Q: The target is an anti-anti-sigma factor from an unclassified Streptomyces.

Target sequence: MTDAPPARILRLSSTLIGPDALKITVRGELDVDSAPEFQDAVAEQLTAHAGLRSLHVDCGGLALCDSMGLSALLMVHRRTSTLGVRLHLEERPPALDRLLTVTGTLEHLTAPPVPPRLPLH

Starting binder: SEEEEEKEEEAIMKSLIRLAERHLEMAKESGEYSSRIINAVPRIIKYMKKLKEEYEYSSPERRSKIFRRFQKFFQIFIRYVFDKPEEEKKKRQ

In silico complex, binder last:
Amino acid sequence: MTDAPPARILRLSSTLIGPDALKITVRGELDVDSAPEFQDAVAEQLTAHAGLRSLHVDCGGLALCDSMGLSALLMVHRRTSTLGVRLHLEERPPALDRLLTVTGTLEHLTAPPVPPRLPLH
Amino acid sequence: SEEEEEKEEEAIMKSLIRLAERHLEMAKESGEYSSRIINAVPRIIKYMKKLKEEYEYSSPERRSKIFRRFQKFFQIFIRYVFDKPEEEKKKRQ
């Protein structure tokens, strides 16, 4: 008899948590094998819900996020920023916070929206 | 431990350089970036590679400084590729 395999398979669900706020729950591992699935799922939801003001990614069930997972988060952040959608990375496990801290990406991925655009100099 | 921390930092630098290289190629193909940005990013990556190499041959005290400098250059890369940076024609004095 062997131990049950870890719940590493990426599992995503989404729900509206307000008229212009969407929550995506992420469980399992975010890595080279699953990063495209995560990115595609987010893109699909942003397309399906035009006019969102915020996207809330619940990271509480995330078992692993490596550098390819970081790449996926950066791509999602870029897409939400282009659309004027505020990204919230919620319930981050300590391992994710450590990755974002040691890579120097925490502020970029978690900062509130920039105030009205500064004029070109 | 210090040895385990240094192994982690080295692995992170290797991973971030590969990440940056992949995203540079994607950026070239996308057509979304000015030629000034596309030409600057390879130089940032080259310097990150130089810092990783210097890290490998440095004392523990210098390694900490080199890693922090590597992190700063990766943040610059992030701003070029993942932020919507304003055009480079702006005054930058």

A: All structures here, and all verdicts on binding, are computed rather than measured.

Q: Binder Q71, in helix 3, hydrogen-bonds to the backbone of target V102, while loop residue E87 has no steady contact. Is Q71->R with E87->N a predicted gain of binding?

A: Yes, and this mutant becomes the parent. R71 lies against target T103 and G104, and N87 stays free. Arginine's longer reach may help, though neither change is isolated.

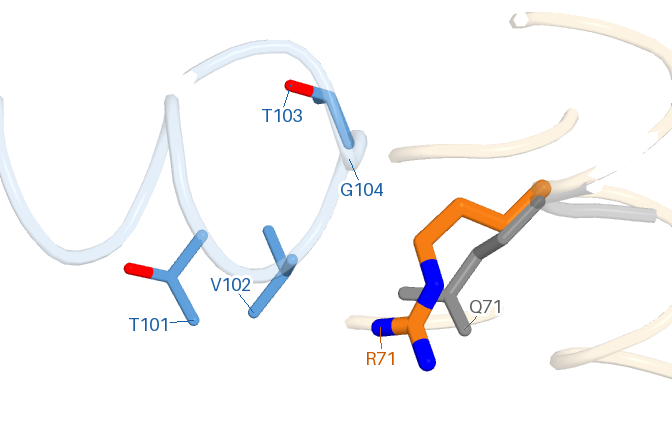
Q71->R beside target T101 to G104, with the old side chain gray, the new one orange and target residues blue. The close-ups each come from a single predicted structure, whose polar contacts are dashed; a bond that most other predictions lack is treated as absent in the text.

Q: Binder H23, in helix 1, hydrogen-bonds to target S71 and touches M75. Should I expect H23->D to leave binding intact?

A: No, predicted binding worsens, so the parent stays. D23 keeps the hydrogen bond but loses M75, and binder F82 loses target R78. Reduced packing may be the cost in this background.

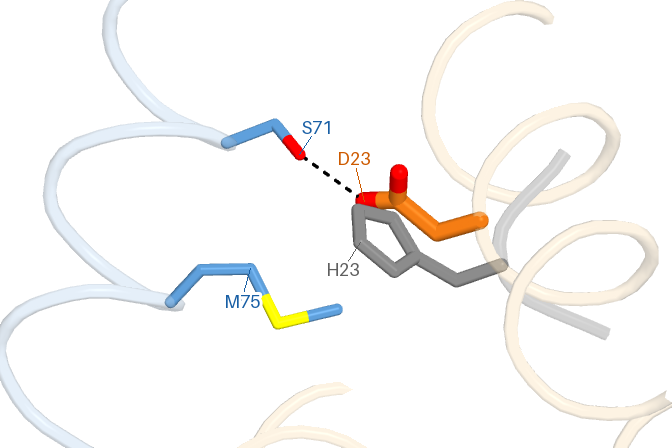
H23->D with target S71 and M75.

Q: Binder L19, in helix 1, rests on target S71, and I38, in helix 2, has no steady contact. What do L19->M and I38->L do together?

A: Predicted binding is about the same, and neither is kept. M19 adds target M68 and L38 stays off the interface. Binder F82 again loses target R78, perhaps offsetting the gain.

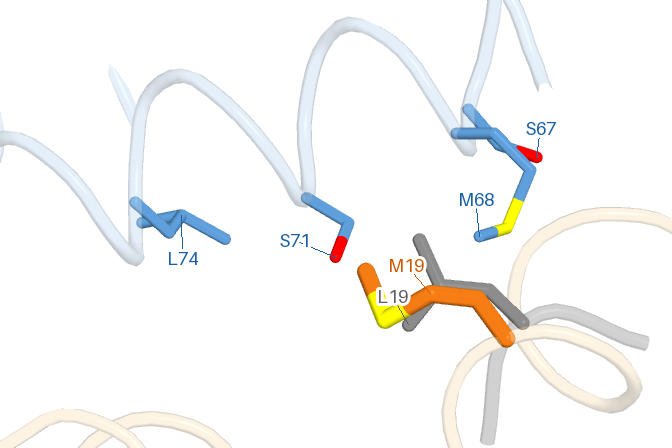
L19->M with target S67, M68, S71 and L74.

Q: Binder I78, in helix 3, touches target L74 and H108, and loop residue D83 touches H108. Can I78->V and D83->S, combined with H23->D at the target S71 contact, out-bind the parent?

A: Yes, by prediction, and all three carry forward. V78 keeps both partners and D23 its hydrogen bond. Binder S83 and V81 make backbone hydrogen bonds to target R78, and K84 reaches target S81. Since D23 alone hurts, the benefit probably involves the other changes, perhaps through a better-seated loop.

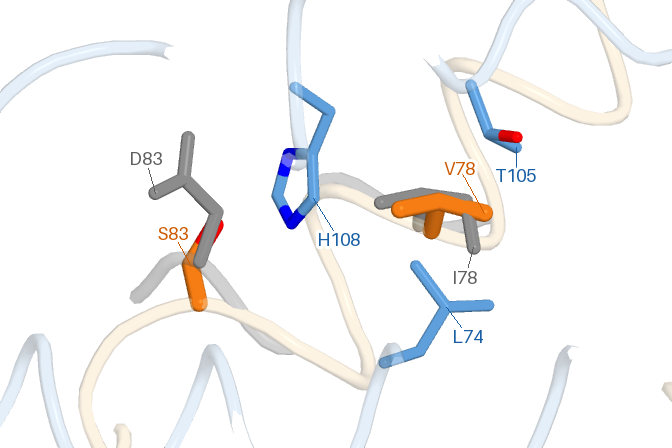
I78->V and D83->S, with target L74, T105 and H108.

Q: Binder F82, at the end of helix 3, sits on target L74 and M75. Is F82->V tolerated?

A: No, predicted affinity falls sharply, and the change is dropped. The mutant cannot be placed on the target with confidence. Valine is probably too small to replace the ring on this hydrophobic patch.

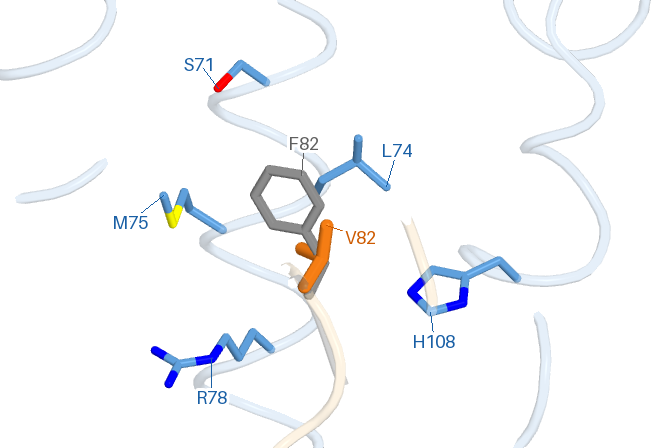
F82->V laid onto the parent's pose, with target S71, L74, M75, R78 and H108.

Q: In helix 1, binder I12 touches target V102 and T103, and D23 hydrogen-bonds to target S71. Does I12->L with D23->S gain binding?

A: No, the prediction is neutral, and the parent stands. L12 keeps both partners, as suits a similar hydrophobic side chain. S23 only grazes target S71, suggesting that the hydrogen bond is dispensable or its loss is compensated.

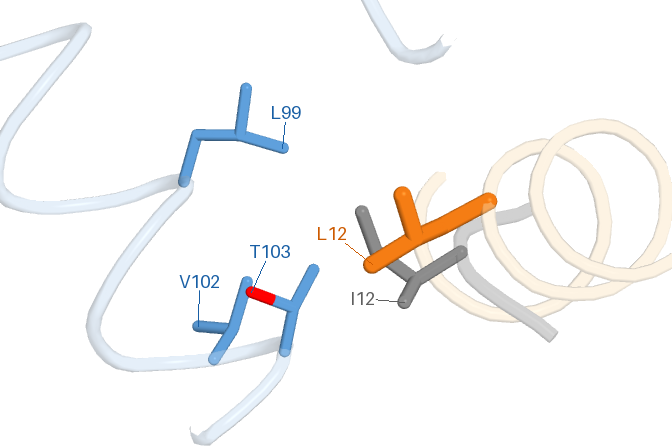
I12->L with target L99, V102 and T103.

Q: Binder L19 now contacts target S67, L70 and S71. Should I expect L19->M alone to change binding?

A: Yes, for the better in the model, giving a new parent. M19 trades target L70 for M68, while binder F74 gains target L70 and T103. Flexible methionine may let both helices settle. The earlier tie involved another parent and I38->L, so the benefit seems to depend on context.

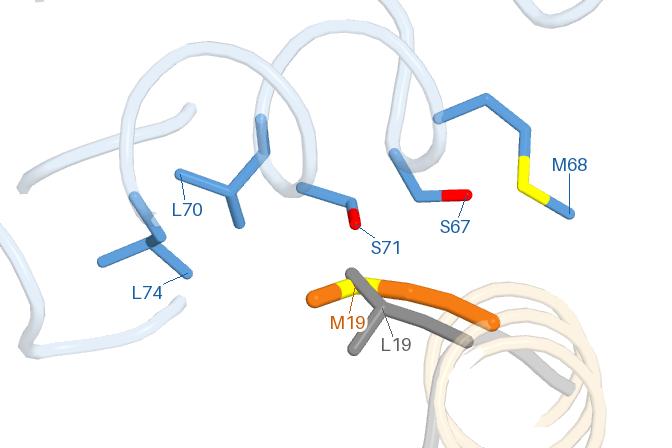
L19->M with target S67, M68, L70, S71 and L74.

Q: Binder N87 has no lasting target contact. What consequence does reverting it, N87->E, have?

A: Essentially none is predicted, and N87 stays. E87 also lacks a partner, which suggests that Q71->R drives the first mutant's gain.

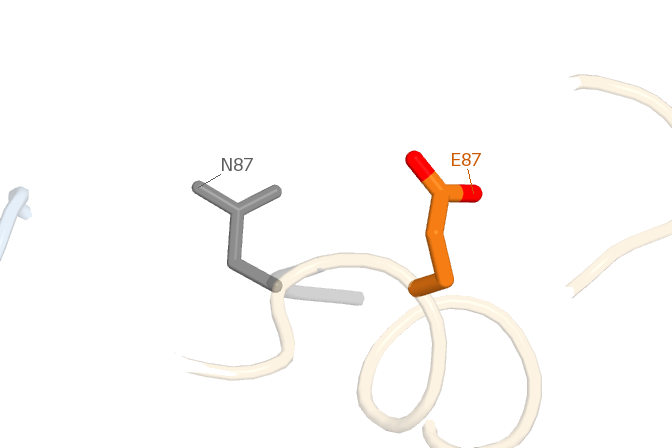
N87->E, with the old binder laid onto the new pose and no target residue near enough to draw.

Q: Binder loop residue K84 leans on target S81. Can K84->S out-bind the parent?

A: No, they roughly tie in the prediction, and K84 stays. Serine keeps the contact, so lysine's length and charge seem unnecessary.

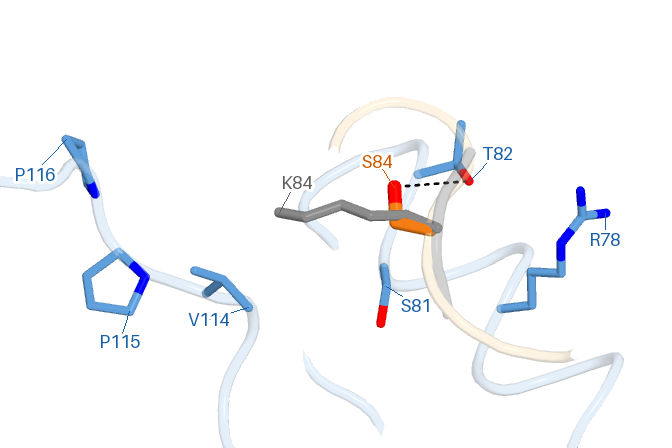
K84->S with target R78, S81, T82 and V114 to P116.

Q: Binder F82 now covers target S71, L74 and M75, while terminal Q93 has no steady contact. Is F82->L with Q93->A tolerated?

A: No, much predicted affinity is lost, and both are discarded. L82 holds target L74 and M75 but not S71, A93 remains free, and the binder shifts position. Given the valine result, losing the large aromatic ring is the likely cause.

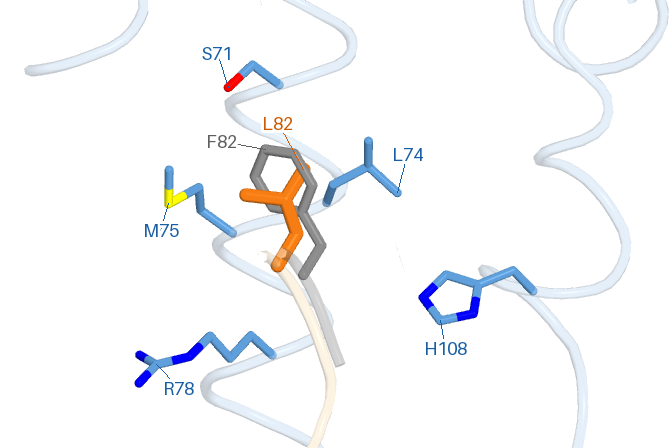
F82->L with target S71, L74, M75, R78 and H108.

Q: Binder S15, in helix 1, hydrogen-bonds to target S67 through both backbone and side chain. F67, in helix 3, touches target V102. Is S15->Y with F67->W a gain?

A: No, it is a large predicted loss, and the parent stays. Y15 keeps only the backbone bond, W67 still touches V102, and binder R71 moves from target T103 and G104 to T101 and V102. Added bulk may disturb the fit, but either change could be responsible.

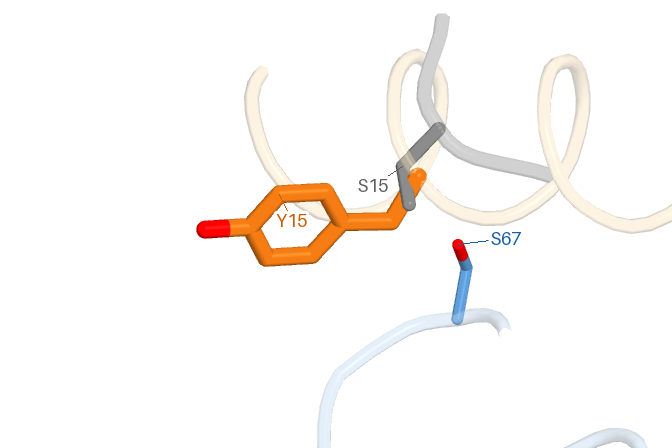
S15->Y with target S67.

Q: Binder V78 fits against target L74 and H108. Should I expect V78->A to leave binding intact?

A: No, modelled binding is far worse, so valine stays. A78 holds neither contact. Isoleucine and valine both reach these partners, whereas a lone methyl group probably leaves a gap.

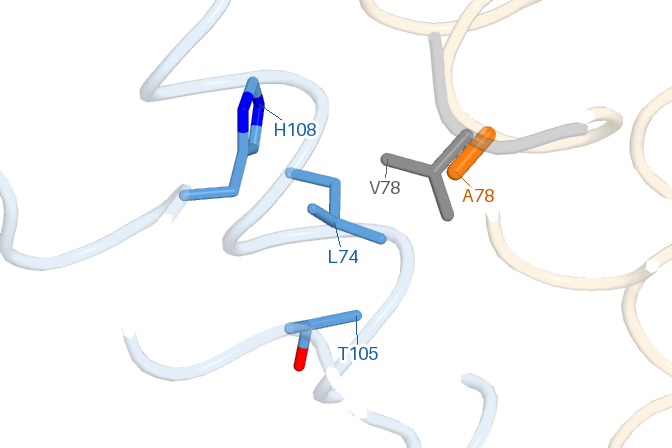
V78->A with target L74, T105 and H108.

Q: Binder R71 lies along target T103 and G104. What does R71->H do?

A: Predicted binding weakens, and arginine stays. H71 touches target V102 and T103 and hydrogen-bonds to the V102 backbone, as glutamine did. It misses target G104, and binder Q75 loses its hydrogen bond there. Reaching G104 seems to matter more than bonding to V102.

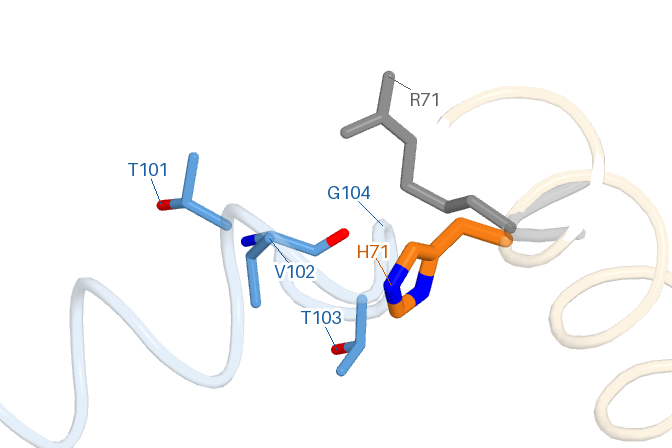
R71->H with target T101 to G104.

Q: Binder K90, in the tail, has no steady contact. Can K90->R out-bind the parent?

A: No, the predictions are about level, and it is not kept. R90 preserves the charge and likewise finds no partner.

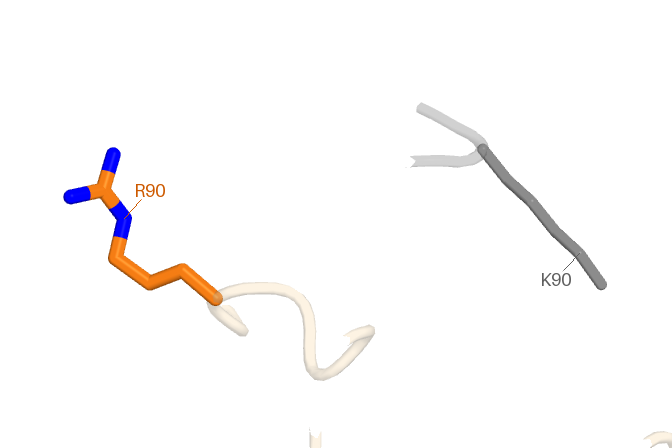
K90->R, with the old binder laid onto the new pose and no target residue near enough to draw.

Q: Binder F74, in helix 3, spans target L70, T103 and T105. In the tail, P85 grazes target R78 and T82, and E88 has no steady contact. Are F74->L, P85->R and E88->D tolerated together?

A: No, predicted affinity drops steeply, and none is kept. L74 retains only target T103, while R85 and D88 have no stable partners. Losing the broad ring is a plausible cause, although removing proline could also unsettle the loop.

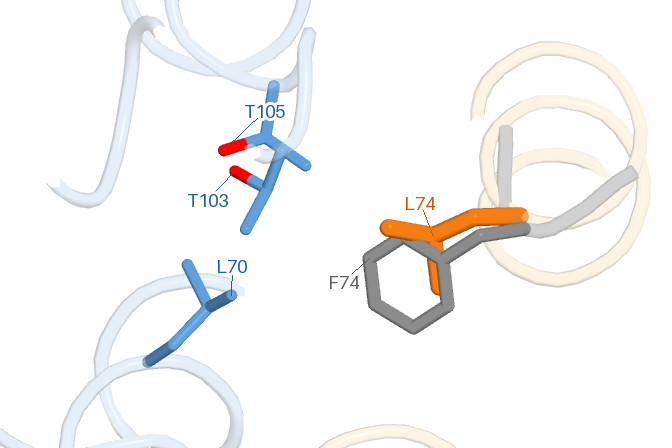
F74->L with target L70, T103 and T105.

Q: Binder R22, in helix 1, rests on target M68. Is R22->F a gain?

A: No, predicted binding is about unchanged, and R22 stays. F22 also touches M68, which apparently accepts either a ring or arginine's hydrocarbon stem.

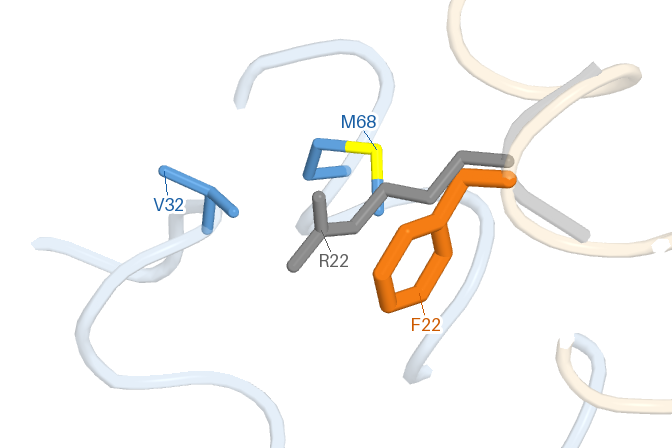
R22->F with target V32 and M68.

Q: Which design comes out best?

A: The last parent, carrying L19->M, H23->D, Q71->R, I78->V, D83->S and E87->N. It is predicted to bind far better than the start, with a confidently modelled interface.

Final binder: SEEEEEKEEEAIMKSLIRMAERDLEMAKESGEYSSRIINAVPRIIKYMKKLKEEYEYSSPERRSKIFRRFRKFFQIFVRYVFSKPENEKKKRQ

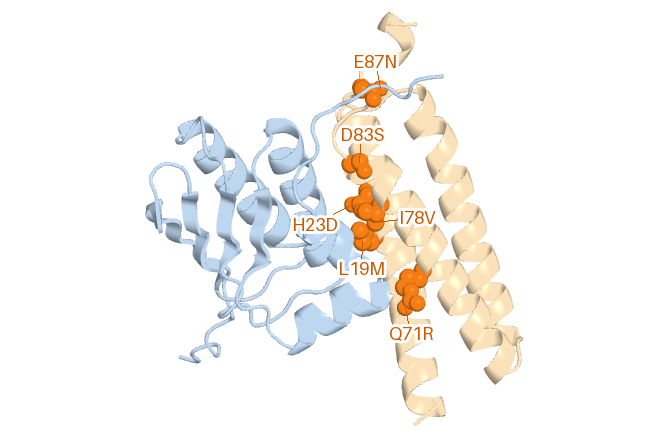
The final complex, with the target pale blue, the binder pale orange and side chains that differ from the start as orange spheres.

Q: What does this target want from a binder?

A: The predictions favor hydrophobic coverage from helix 3: phenylalanine at binder 82 over target L74 and M75, a branched side chain such as valine at 78 against target L74 and H108, and probably phenylalanine at 74 across target L70, T103 and T105. They also favor arginine at binder 71 reaching target G104, methionine at 19 near target M68 in the final background, and a loop whose backbone bonds to target R78.

Binder positions 12, 22, 84, 87 and 90 accept the alternatives tried. The predictions argue against shrinking 82, cutting 78 to alanine, histidine at 71, enlarging 15 and 67 together, and aspartate at 23 without its accompanying changes.